# Side-chain changes in a minibinder for a Gemmatimonadetes gamma-glutamylcyclotransferase

Target, gamma-glutamylcyclotransferase from Gemmatimonadetes (possibly a single domain): MTADDPAPGPSRDPAPPRGAISRLNEARLAPEHSSARLGALLSAFEELAALLPDEGRRAGEDTRPGAAGALAELEALLAGPGGEAGAAALREYLEPILERLIEALLDHPERRLAVYGSLLPGENNHHHVATLVGRWTEGTVEGTLHDRGWAARQGYPGFIPGSSGGRVAVKVLESLALPDVWDRLDAFEGEAYRRILAPVEMQEVETGAVSGTAGSGTAGSGTVWRVCNIYELTNLARPARAKDREPDSA

Starting minibinder: MKKLEELKNIEDLDDIDFSDFTSKEVGELLMELDLTAEDLEKNPKFWINLADFIVEKFKKFFKK

Predicted starting complex, target first:
């Protein structure tokens, strides 16, 4: 190990707002179709839309095609029958439409999983994601690792998000196939863990094409913020045994 | 100018008028009211009014 570890340059873009991300995570805990869930989603939407750095692209550029589609669905529902039939359609579809708007604003976090433990390449449970076609990228997330959760007995501490200065190294799997497997991954992680969204500072990925200058193709020049899914410890996680946490590793 | 506190006092959900508020303010109201899907099923105009509000806010976002 050397003191010369390459330091990624800081991202020029601001991190996604933690308050909005917290609202999205609150929505995941609220009952489906409740006013609490709708309220959390709606509160997050405006904050995300106002603070995302790419406002020029939204102003006539469809860089987020899912958002335009979700809006068109909502407009079509409003243009359809009024009265009880219209209200019934909105009861069923408003929440999923709003969720799709937010997914599009965040550039589809359903396609990104930040991994810090046994799902990593080369680790004990990697086989749960190994067949997914995708790309692994280095990153960091704010939070800390703890000797809790069922995987701690296998040497894989659990994650708790936070802003107290801790950062956890992750690798982010980006895969179009992730949405097909979230239910299976959630079942594998069990009650000790919960899947949340978190901002992750990811190593900027080189494109396969030259970007128009001879020097622009170099790898590793900076980082970019992406919202990713990540598994956090829940209050139901079992503590690691005290013997397993002996502090002579200083 | 309406204030968010006035909306908290409305007894009939179908009478809630979202028009002068931000999405964040409406979102916070909805979280504070903490209504279930069953409560909302009894109030069909609520859904129409909320959807109209969301469309108007989203249209403004796209125009900018």
């Amino acid at each position: 190990m050397t003191a010369d570890d390459p330091a990624p340059g800081p991202s020029r873009d601001p991190a996604p707002p933690r308050g909005a991300i917290s609202r999205l995570n609150e929505a995941r805990l609220a009952p489906e179709h409740s006013s609490a869930r709708l309220g959390a989603l709606l509160s997050a939407f405006e904050e995300l839309a106002a603070l995302l750095p790419d406002e020029g692209r939204r102003a006539g550029e469809d860089t987020r095609p899912g958002a335009a589609g979700a809006l068109a669905e909502l407009e079509a529902l409003l243009a359809g029958p009024g009265g009880e039939a219209g209200a019934a359609a909105l009861r069923e579809y408003l929440e999923p439409i709003l969720e799709r708007l937010i997914e599009a604003l965040l550039d589809h976090p359903e396609r990104r999983l930040a991994v810090y433990g046994s799902l990593l390449p080369g680790e004990n449970n990697h086989h749960h994601v190994a067949t997914l076609v995708g790309r692994w990228t280095e990153g960091t997330v704010e939070g800390t690792l703890h000797d809790r959760g069922w995987a701690a007995r296998q040497g894989y501490p659990g994650f708790i998000p936070g802003s107290s200065g801790g950062r956890v190294a992750v690798k982010v799997l980006e895969s179009l196939a992730l949405p097909d497997v979230w239910d299976r991954l959630d079942a594998f992680e069990g009650e000790a863990y919960r899947r949340i969204l978190a901002p992750v500072e990811m190593q900027e990925v080189e494109t396969g094409a030259v970007s128009g200058t001879a020097g622009s193709g170099t790898a590793g020049s900076g980082t970019v913020w992406r919202v990713c899914n990540i598994y956090e410890l829940t209050n139901l996680a079992r503590p690691a045994r005290a013997k397993d946490r002996e502090p002579d590793s200083a | 100018m309406k204030k968010l506190e006035e909306l908290k006092n409305i007894e009939d959900l179908d009478d809630i008028d979202f028009s002068d508020f931000t999405s964040k303010e409406v979102g916070e109201l909805l979280m504070e009211l903490d209504l279930t899907a069953e409560d909302l099923e009894k109030n069909p105009k609520f859904w129409i009014n909320l959807a109209d509000f969301i469309v108007e806010k989203f249209k403004k976002f796209f125009k900018k």

All structures here are computed, and every gain, loss or neutral effect is likewise an estimate rather than a measurement.

## The C-terminus and helix 2

The mutant Lys64→Glu ranks level with the starting design, which remains the parent sequence. Neither side chain at the binder's last position keeps a steady contact with the target, which probably explains why reversing the charge matters so little. Nearby, binder Lys59 gains a salt bridge to target Glu75, and binder Phe62 exchanges target Leu71 for Leu52.

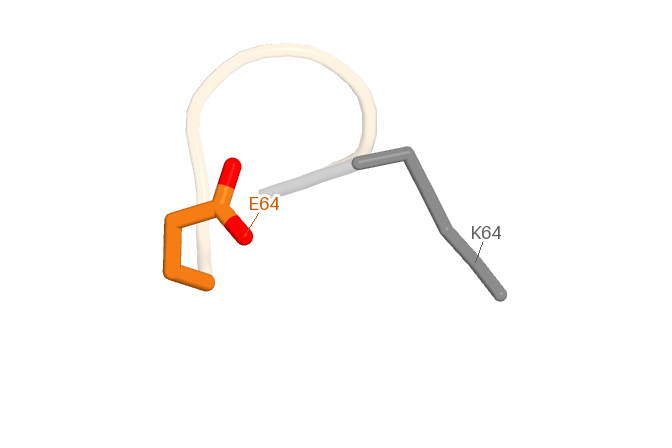
Lys64→Glu, with the old binder overlaid on the new pose and no target residue near enough to draw; close-ups show the old side chain in gray, the new in orange and target residues in blue. The close-ups each come from a single predicted structure, whose polar contacts are dashed; the description keeps to bonds found in a majority of the models.

Ser23→Ile is predicted to stabilize the complex and becomes the parent sequence. In binder helix 2, the serine lies against target Glu46 and hydrogen-bonds to it through both side chain and backbone. Isoleucine instead rests on target Leu42 and Phe45. Covering these nonpolar residues appears to be worth more than hydrogen bonds that water could also supply.

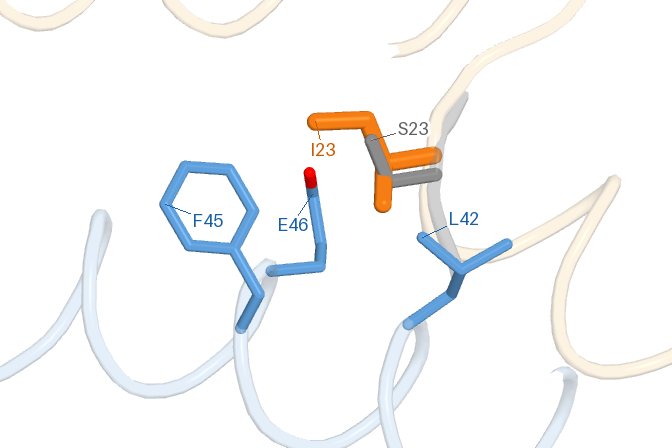
Ser23→Ile beside target Leu42, Phe45 and Glu46.

## The central loop and helices 3 and 4

Leu35→Asn ranks far worse, and the parent sequence is kept. The backbone of this binder loop residue hydrogen-bonds to target Ser35, whereas the mutant cannot be placed on the target with confidence. Asparagine offers the same backbone groups, so the contacts alone do not explain the loss. The nonpolar leucine may help hold the loop in shape.

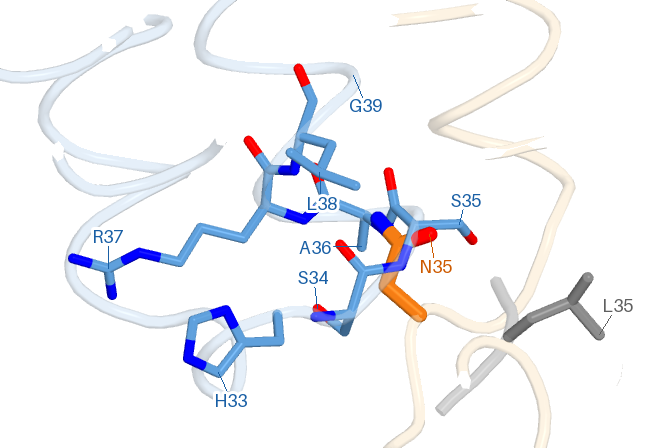
Leu35→Asn, overlaid on the earlier design's pose, near target His33 through Gly39.

Ile54→Leu leaves the ranking essentially unchanged and is not retained. From binder helix 4, isoleucine touches target Leu42, Leu74 and Leu94, and leucine keeps all but Leu74. Small gains and losses elsewhere accompany the change. This leucine-rich patch seems to accept either branching pattern in a nonpolar side chain of this size.

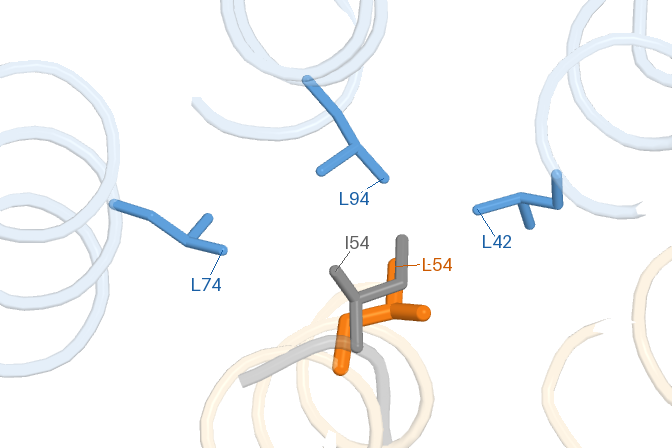
Ile54→Leu among target Leu42, Leu74 and Leu94.

Leu40→Val is inferior by the score and is set aside. The leucine, in binder helix 3, lies against target Ser35, but valine meets target Arg91 instead. Its binder neighbors also let go, Ala37 of target His33 and Glu41 of target Arg91. The shorter, β-branched side chain, which is less suited to a helix, probably alters how this segment sits.

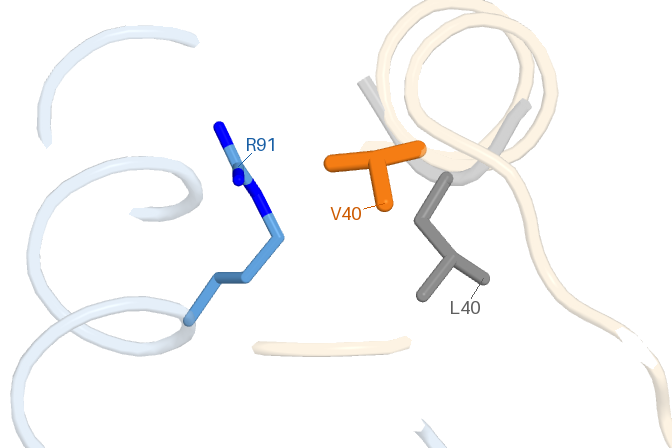
Leu40→Val near target Arg91, with the old binder overlaid on the new pose.

With Phe58→Ala the design ranks better, and this mutant, which also carries Ile23, becomes the parent sequence. The phenylalanine in binder helix 4 reaches target Phe45, Leu71, Leu98 and Leu101, while alanine keeps only Phe45 and Leu71. Further along the helix, binder Ile48 gains target Ala87, and binder Phe61 leaves target Phe45. Contact lost at position 58 does not itself explain an improvement. The ring may crowd the site, and alanine, a good helix former, may let the helix settle more comfortably.

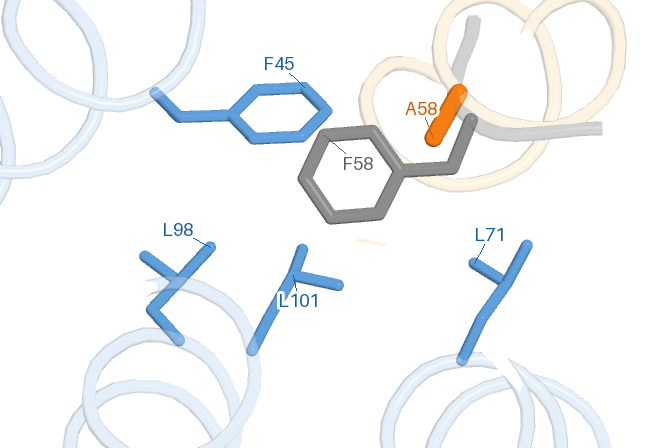
Phe58→Ala with target Phe45, Leu71, Leu98 and Leu101.

## Helix 2 and the two ends of helix 4

Glu32→Ser has no appreciable predicted effect, so the parent sequence stands. Position 32 of binder helix 2 makes no lasting contact with the target as either residue. Its charge and length therefore seem to contribute little to the interface.

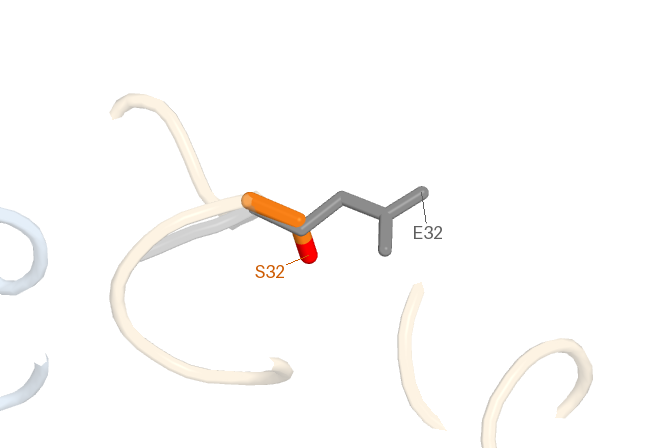
Glu32→Ser, with no target residue close enough to be shown.

Trp47→Asp is predicted to destabilize the complex severely and is discarded. Early in binder helix 4, the tryptophan spreads across target Leu38, Leu90, Arg91 and Leu94. Aspartate keeps only Arg91, with which it forms a salt bridge. That pairing evidently cannot make up for uncovering the leucines and placing a charge beside them.

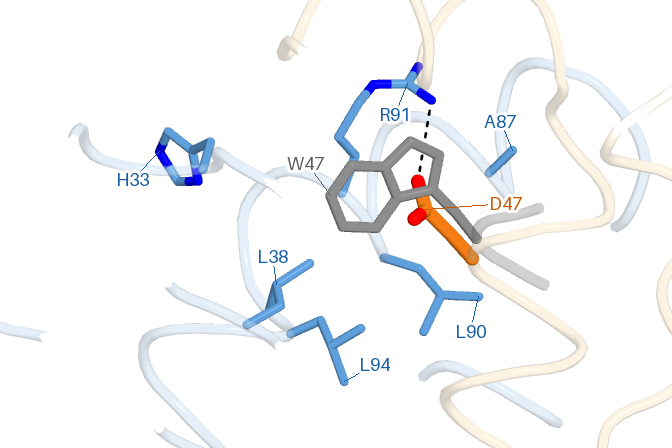
Trp47→Asp with target His33, Leu38, Ala87, Leu90, Arg91 and Leu94.

The mutant Phe61→Leu ranks about equal to the parent sequence and does not replace it. Near the end of binder helix 4, phenylalanine touches target Ala49 and Leu52, and leucine retains Ala49. A smaller nonpolar side chain appears sufficient at this edge of the interface.

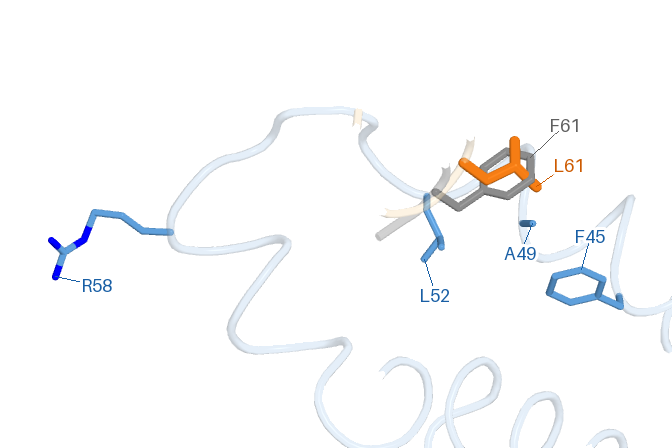
Phe61→Leu near target Phe45, Ala49, Leu52 and Arg58.

## Helix 3

Glu41→Ile is markedly inferior by the score and is dropped. Binder Glu41 lies against target Arg91, a chemically suitable neighbor for an acidic residue, although no salt bridge is modelled. The mutant adopts a different pose, with the isoleucine against target Pro53. Because the whole binder moves, the loss cannot be assigned to one contact, but the glutamate may help specify the original placement.

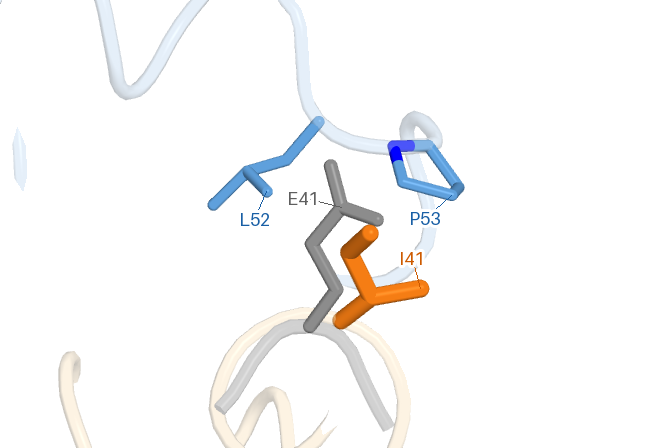
Glu41→Ile near target Leu52 and Pro53, with the old binder overlaid on the new pose.

Leu40→Pro ranks much worse and is also left behind. In the current parent sequence the leucine touches target Ser34 and Ser35, and proline, like valine before it, meets target Arg91 instead. Binder Leu30 and Met31 lose their side-chain contacts with target Ser35 and Arg23, respectively. Both replacements suggest that leucine's reach matters here. Proline may add to the cost by distorting helix 3, since it is rigid and lacks a backbone NH.

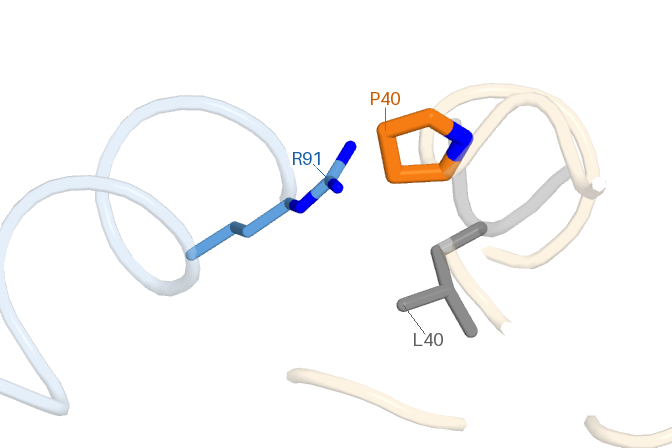
Leu40→Pro near target Arg91, with the old binder overlaid on the new pose.

## The contact faces of helices 4 and 2

Ala51→Val is neutral by the score and is not carried forward. In the middle of binder helix 4, alanine sits among target Leu74, Leu78 and Leu90, and valine extends to Leu94 as well. However, binder Leu50 loses target Leu94 and binder Ile54 loses target Leu74. The added bulk seems to redistribute the packing without improving it.

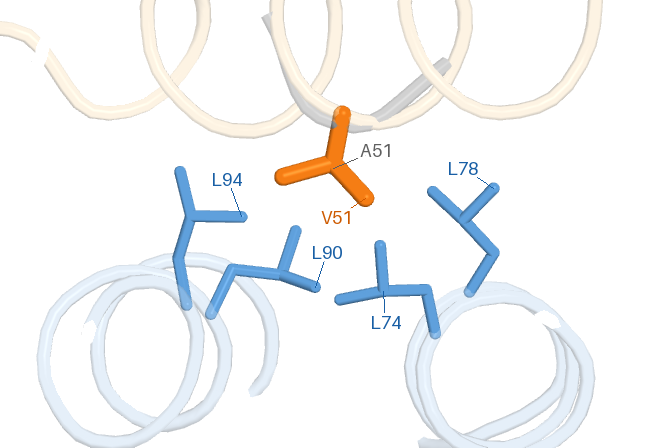
Ala51→Val among target Leu74, Leu78, Leu90 and Leu94.

Lys24→Pro neither stabilizes nor destabilizes the modelled complex appreciably, and the lysine stays. Both residues rest against target Glu46, so the positive charge appears dispensable. Position 24 lies near the start of binder helix 2, where proline is generally easier to accommodate than later in a helix.

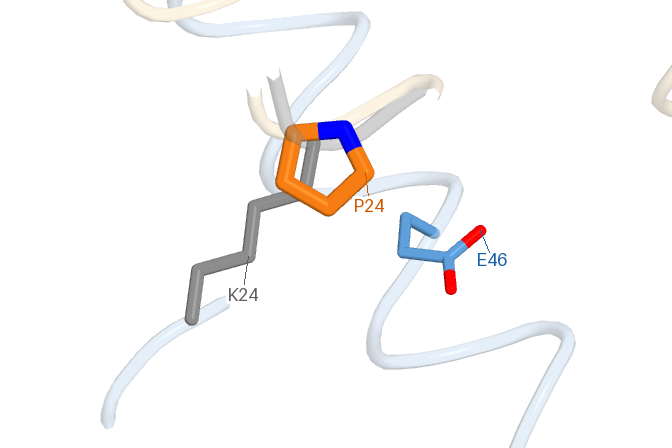
Lys24→Pro beside target Glu46.

Phe62→Ile ranks alongside the parent sequence, which is kept. At the end of binder helix 4, the ring contacts target Ala67, Leu71, Leu101 and Leu105, whereas isoleucine touches Ala67 and Ala68. Binder Val55 picks up target Leu71, which may offset part of the loss. As at position 61, an aromatic ring does not appear necessary.

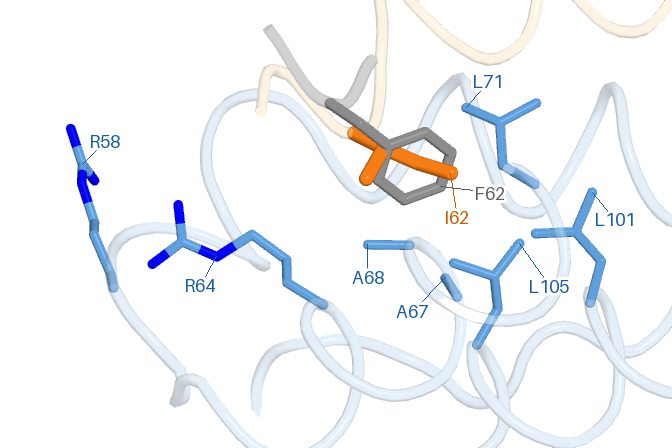
Phe62→Ile with target Arg58, Arg64, Ala67, Ala68, Leu71, Leu101 and Leu105.

## The surroundings of target Ser35 and the binder's C-terminus

Asp34→Tyr ranks far below the parent sequence and is rejected. Binder Asp34, in the central loop, hydrogen-bonds through its backbone to target Ser35, and the mutant yields no reliable binding pose. Loss of a side-chain contact does not account for this. Aspartate often suits tight turns, so a bulky aromatic residue may disturb the loop that presents the backbone.

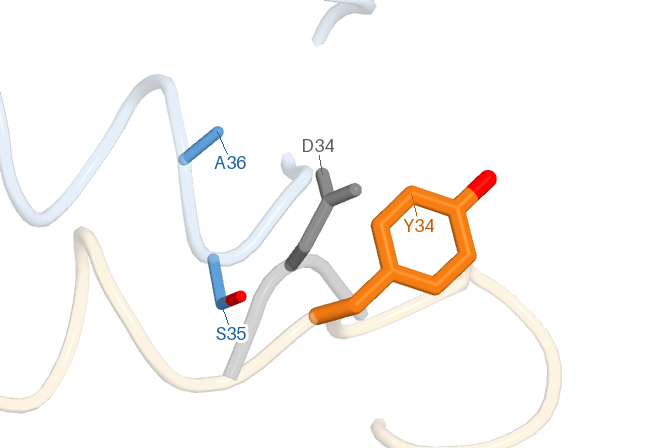
Asp34→Tyr, overlaid on the earlier design's pose, near target Ser35 and Ala36.

For Leu30→Trp, a large destabilization is predicted, and the parent sequence is unchanged. The leucine in binder helix 2 fits against target Ser35, Leu38 and Gly39 and hydrogen-bonds to Ser35 through its backbone. Tryptophan still touches Ser35 and Leu38 but loses both Gly39 and the hydrogen bond. Binder Met31 also parts from target Ala36. The glycine probably permits a close approach that the bulky ring prevents.

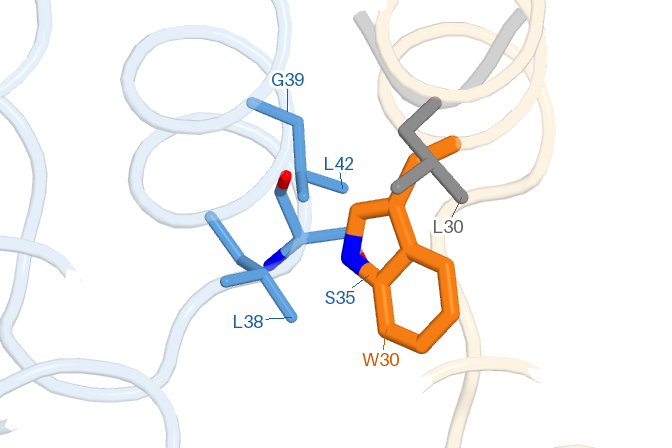
Leu30→Trp against target Ser35, Leu38, Gly39 and Leu42.

Lys64→Tyr ranks worse and is not adopted. The terminal lysine only grazes target Ala59 and Gly60, while tyrosine lies on target Ala68 and Leu71 and hydrogen-bonds to the Ala68 backbone. Far away, binder Leu30 loses its packing against target Ser35, Asp34 its hydrogen bond to the same serine, and Met31 its contact with target Arg23. Engaging the terminus may shift the binder at the expense of these contacts. This would fit the neutrality of glutamate at position 64, which stays clear of the target.

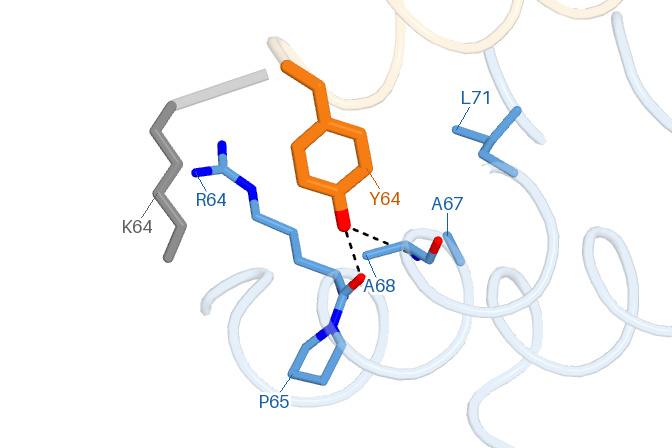
Lys64→Tyr with target Arg64, Pro65, Ala67, Ala68 and Leu71, the old binder overlaid on the new pose.

Leu30→Tyr is greatly inferior by the score and is not retained. Like tryptophan, tyrosine keeps target Ser35 and Leu38 but gives up Gly39 and the backbone hydrogen bond to Ser35. Binder Met31 loses target Arg23 and Ala40, Asp34 loses its bond to target Ser35, and Lys24 comes near the like-charged target Arg23. Together, the two aromatic mutants suggest that this site has too little room for a large ring.

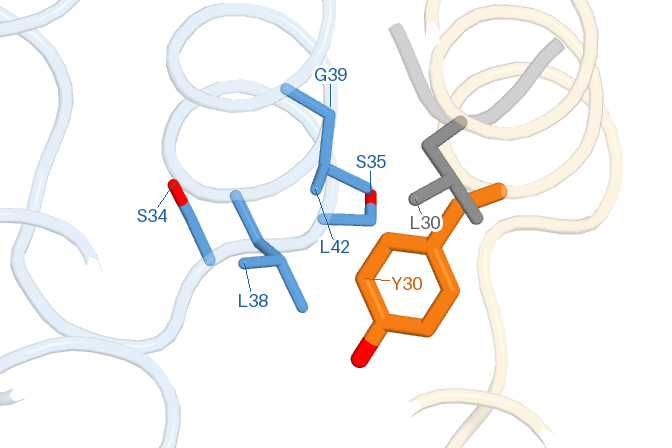
Leu30→Tyr with target Ser34, Ser35, Leu38, Gly39 and Leu42.

## The complete interface

The best design overall is Ser23→Ile/Phe58→Ala, which ranks far better than the starting minibinder and has a confidently predicted interface.

Final sequence: MKKLEELKNIEDLDDIDFSDFTIKEVGELLMELDLTAEDLEKNPKFWINLADFIVEKAKKFFKK

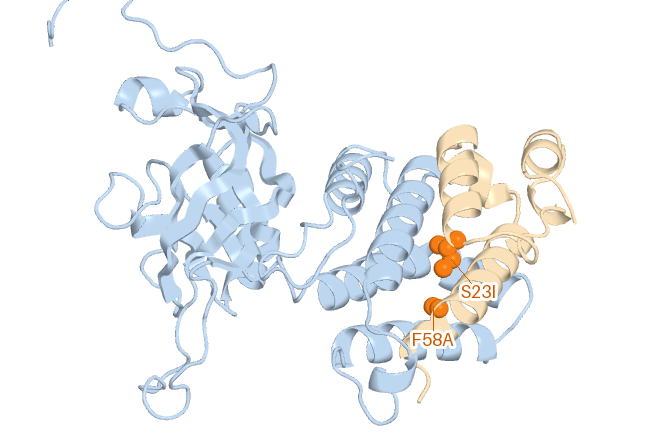
The final complex, with the target in pale blue, the binder in pale orange and the changed side chains, Ile23 and Ala58, as orange spheres.

The predictions favor a binder that covers the target's leucine-rich helical surface with nonpolar side chains sized to each site. Binder Trp47 appears central, lying over target Leu38, Leu90 and Leu94, and helix 4 continues the contact through positions 51, 54, 55 and 58. Alanine or valine suits position 51, isoleucine or leucine suits 54, and alanine is preferred to phenylalanine at 58. Positions 61 and 62 each accept an aliphatic residue in place of the ring. In helix 2, isoleucine is favored over serine at position 23, facing target Leu42 and Phe45.

The region around target Ser35 is less forgiving. Here the predictions favor keeping binder Leu30, Asp34 and Leu35, whose backbones hydrogen-bond to that serine, along with Leu40 beside it and Glu41 against target Arg91. They disfavor large aromatic residues at binder positions 30 and 34, asparagine at 35, valine or proline at 40, isoleucine at 41 and aspartate at 47. Positions 24, 32 and 64 have more latitude, though tyrosine at 64 is best avoided. For this target, new contacts seem worthwhile only when the binder can make them while keeping its close fit around target Ser35.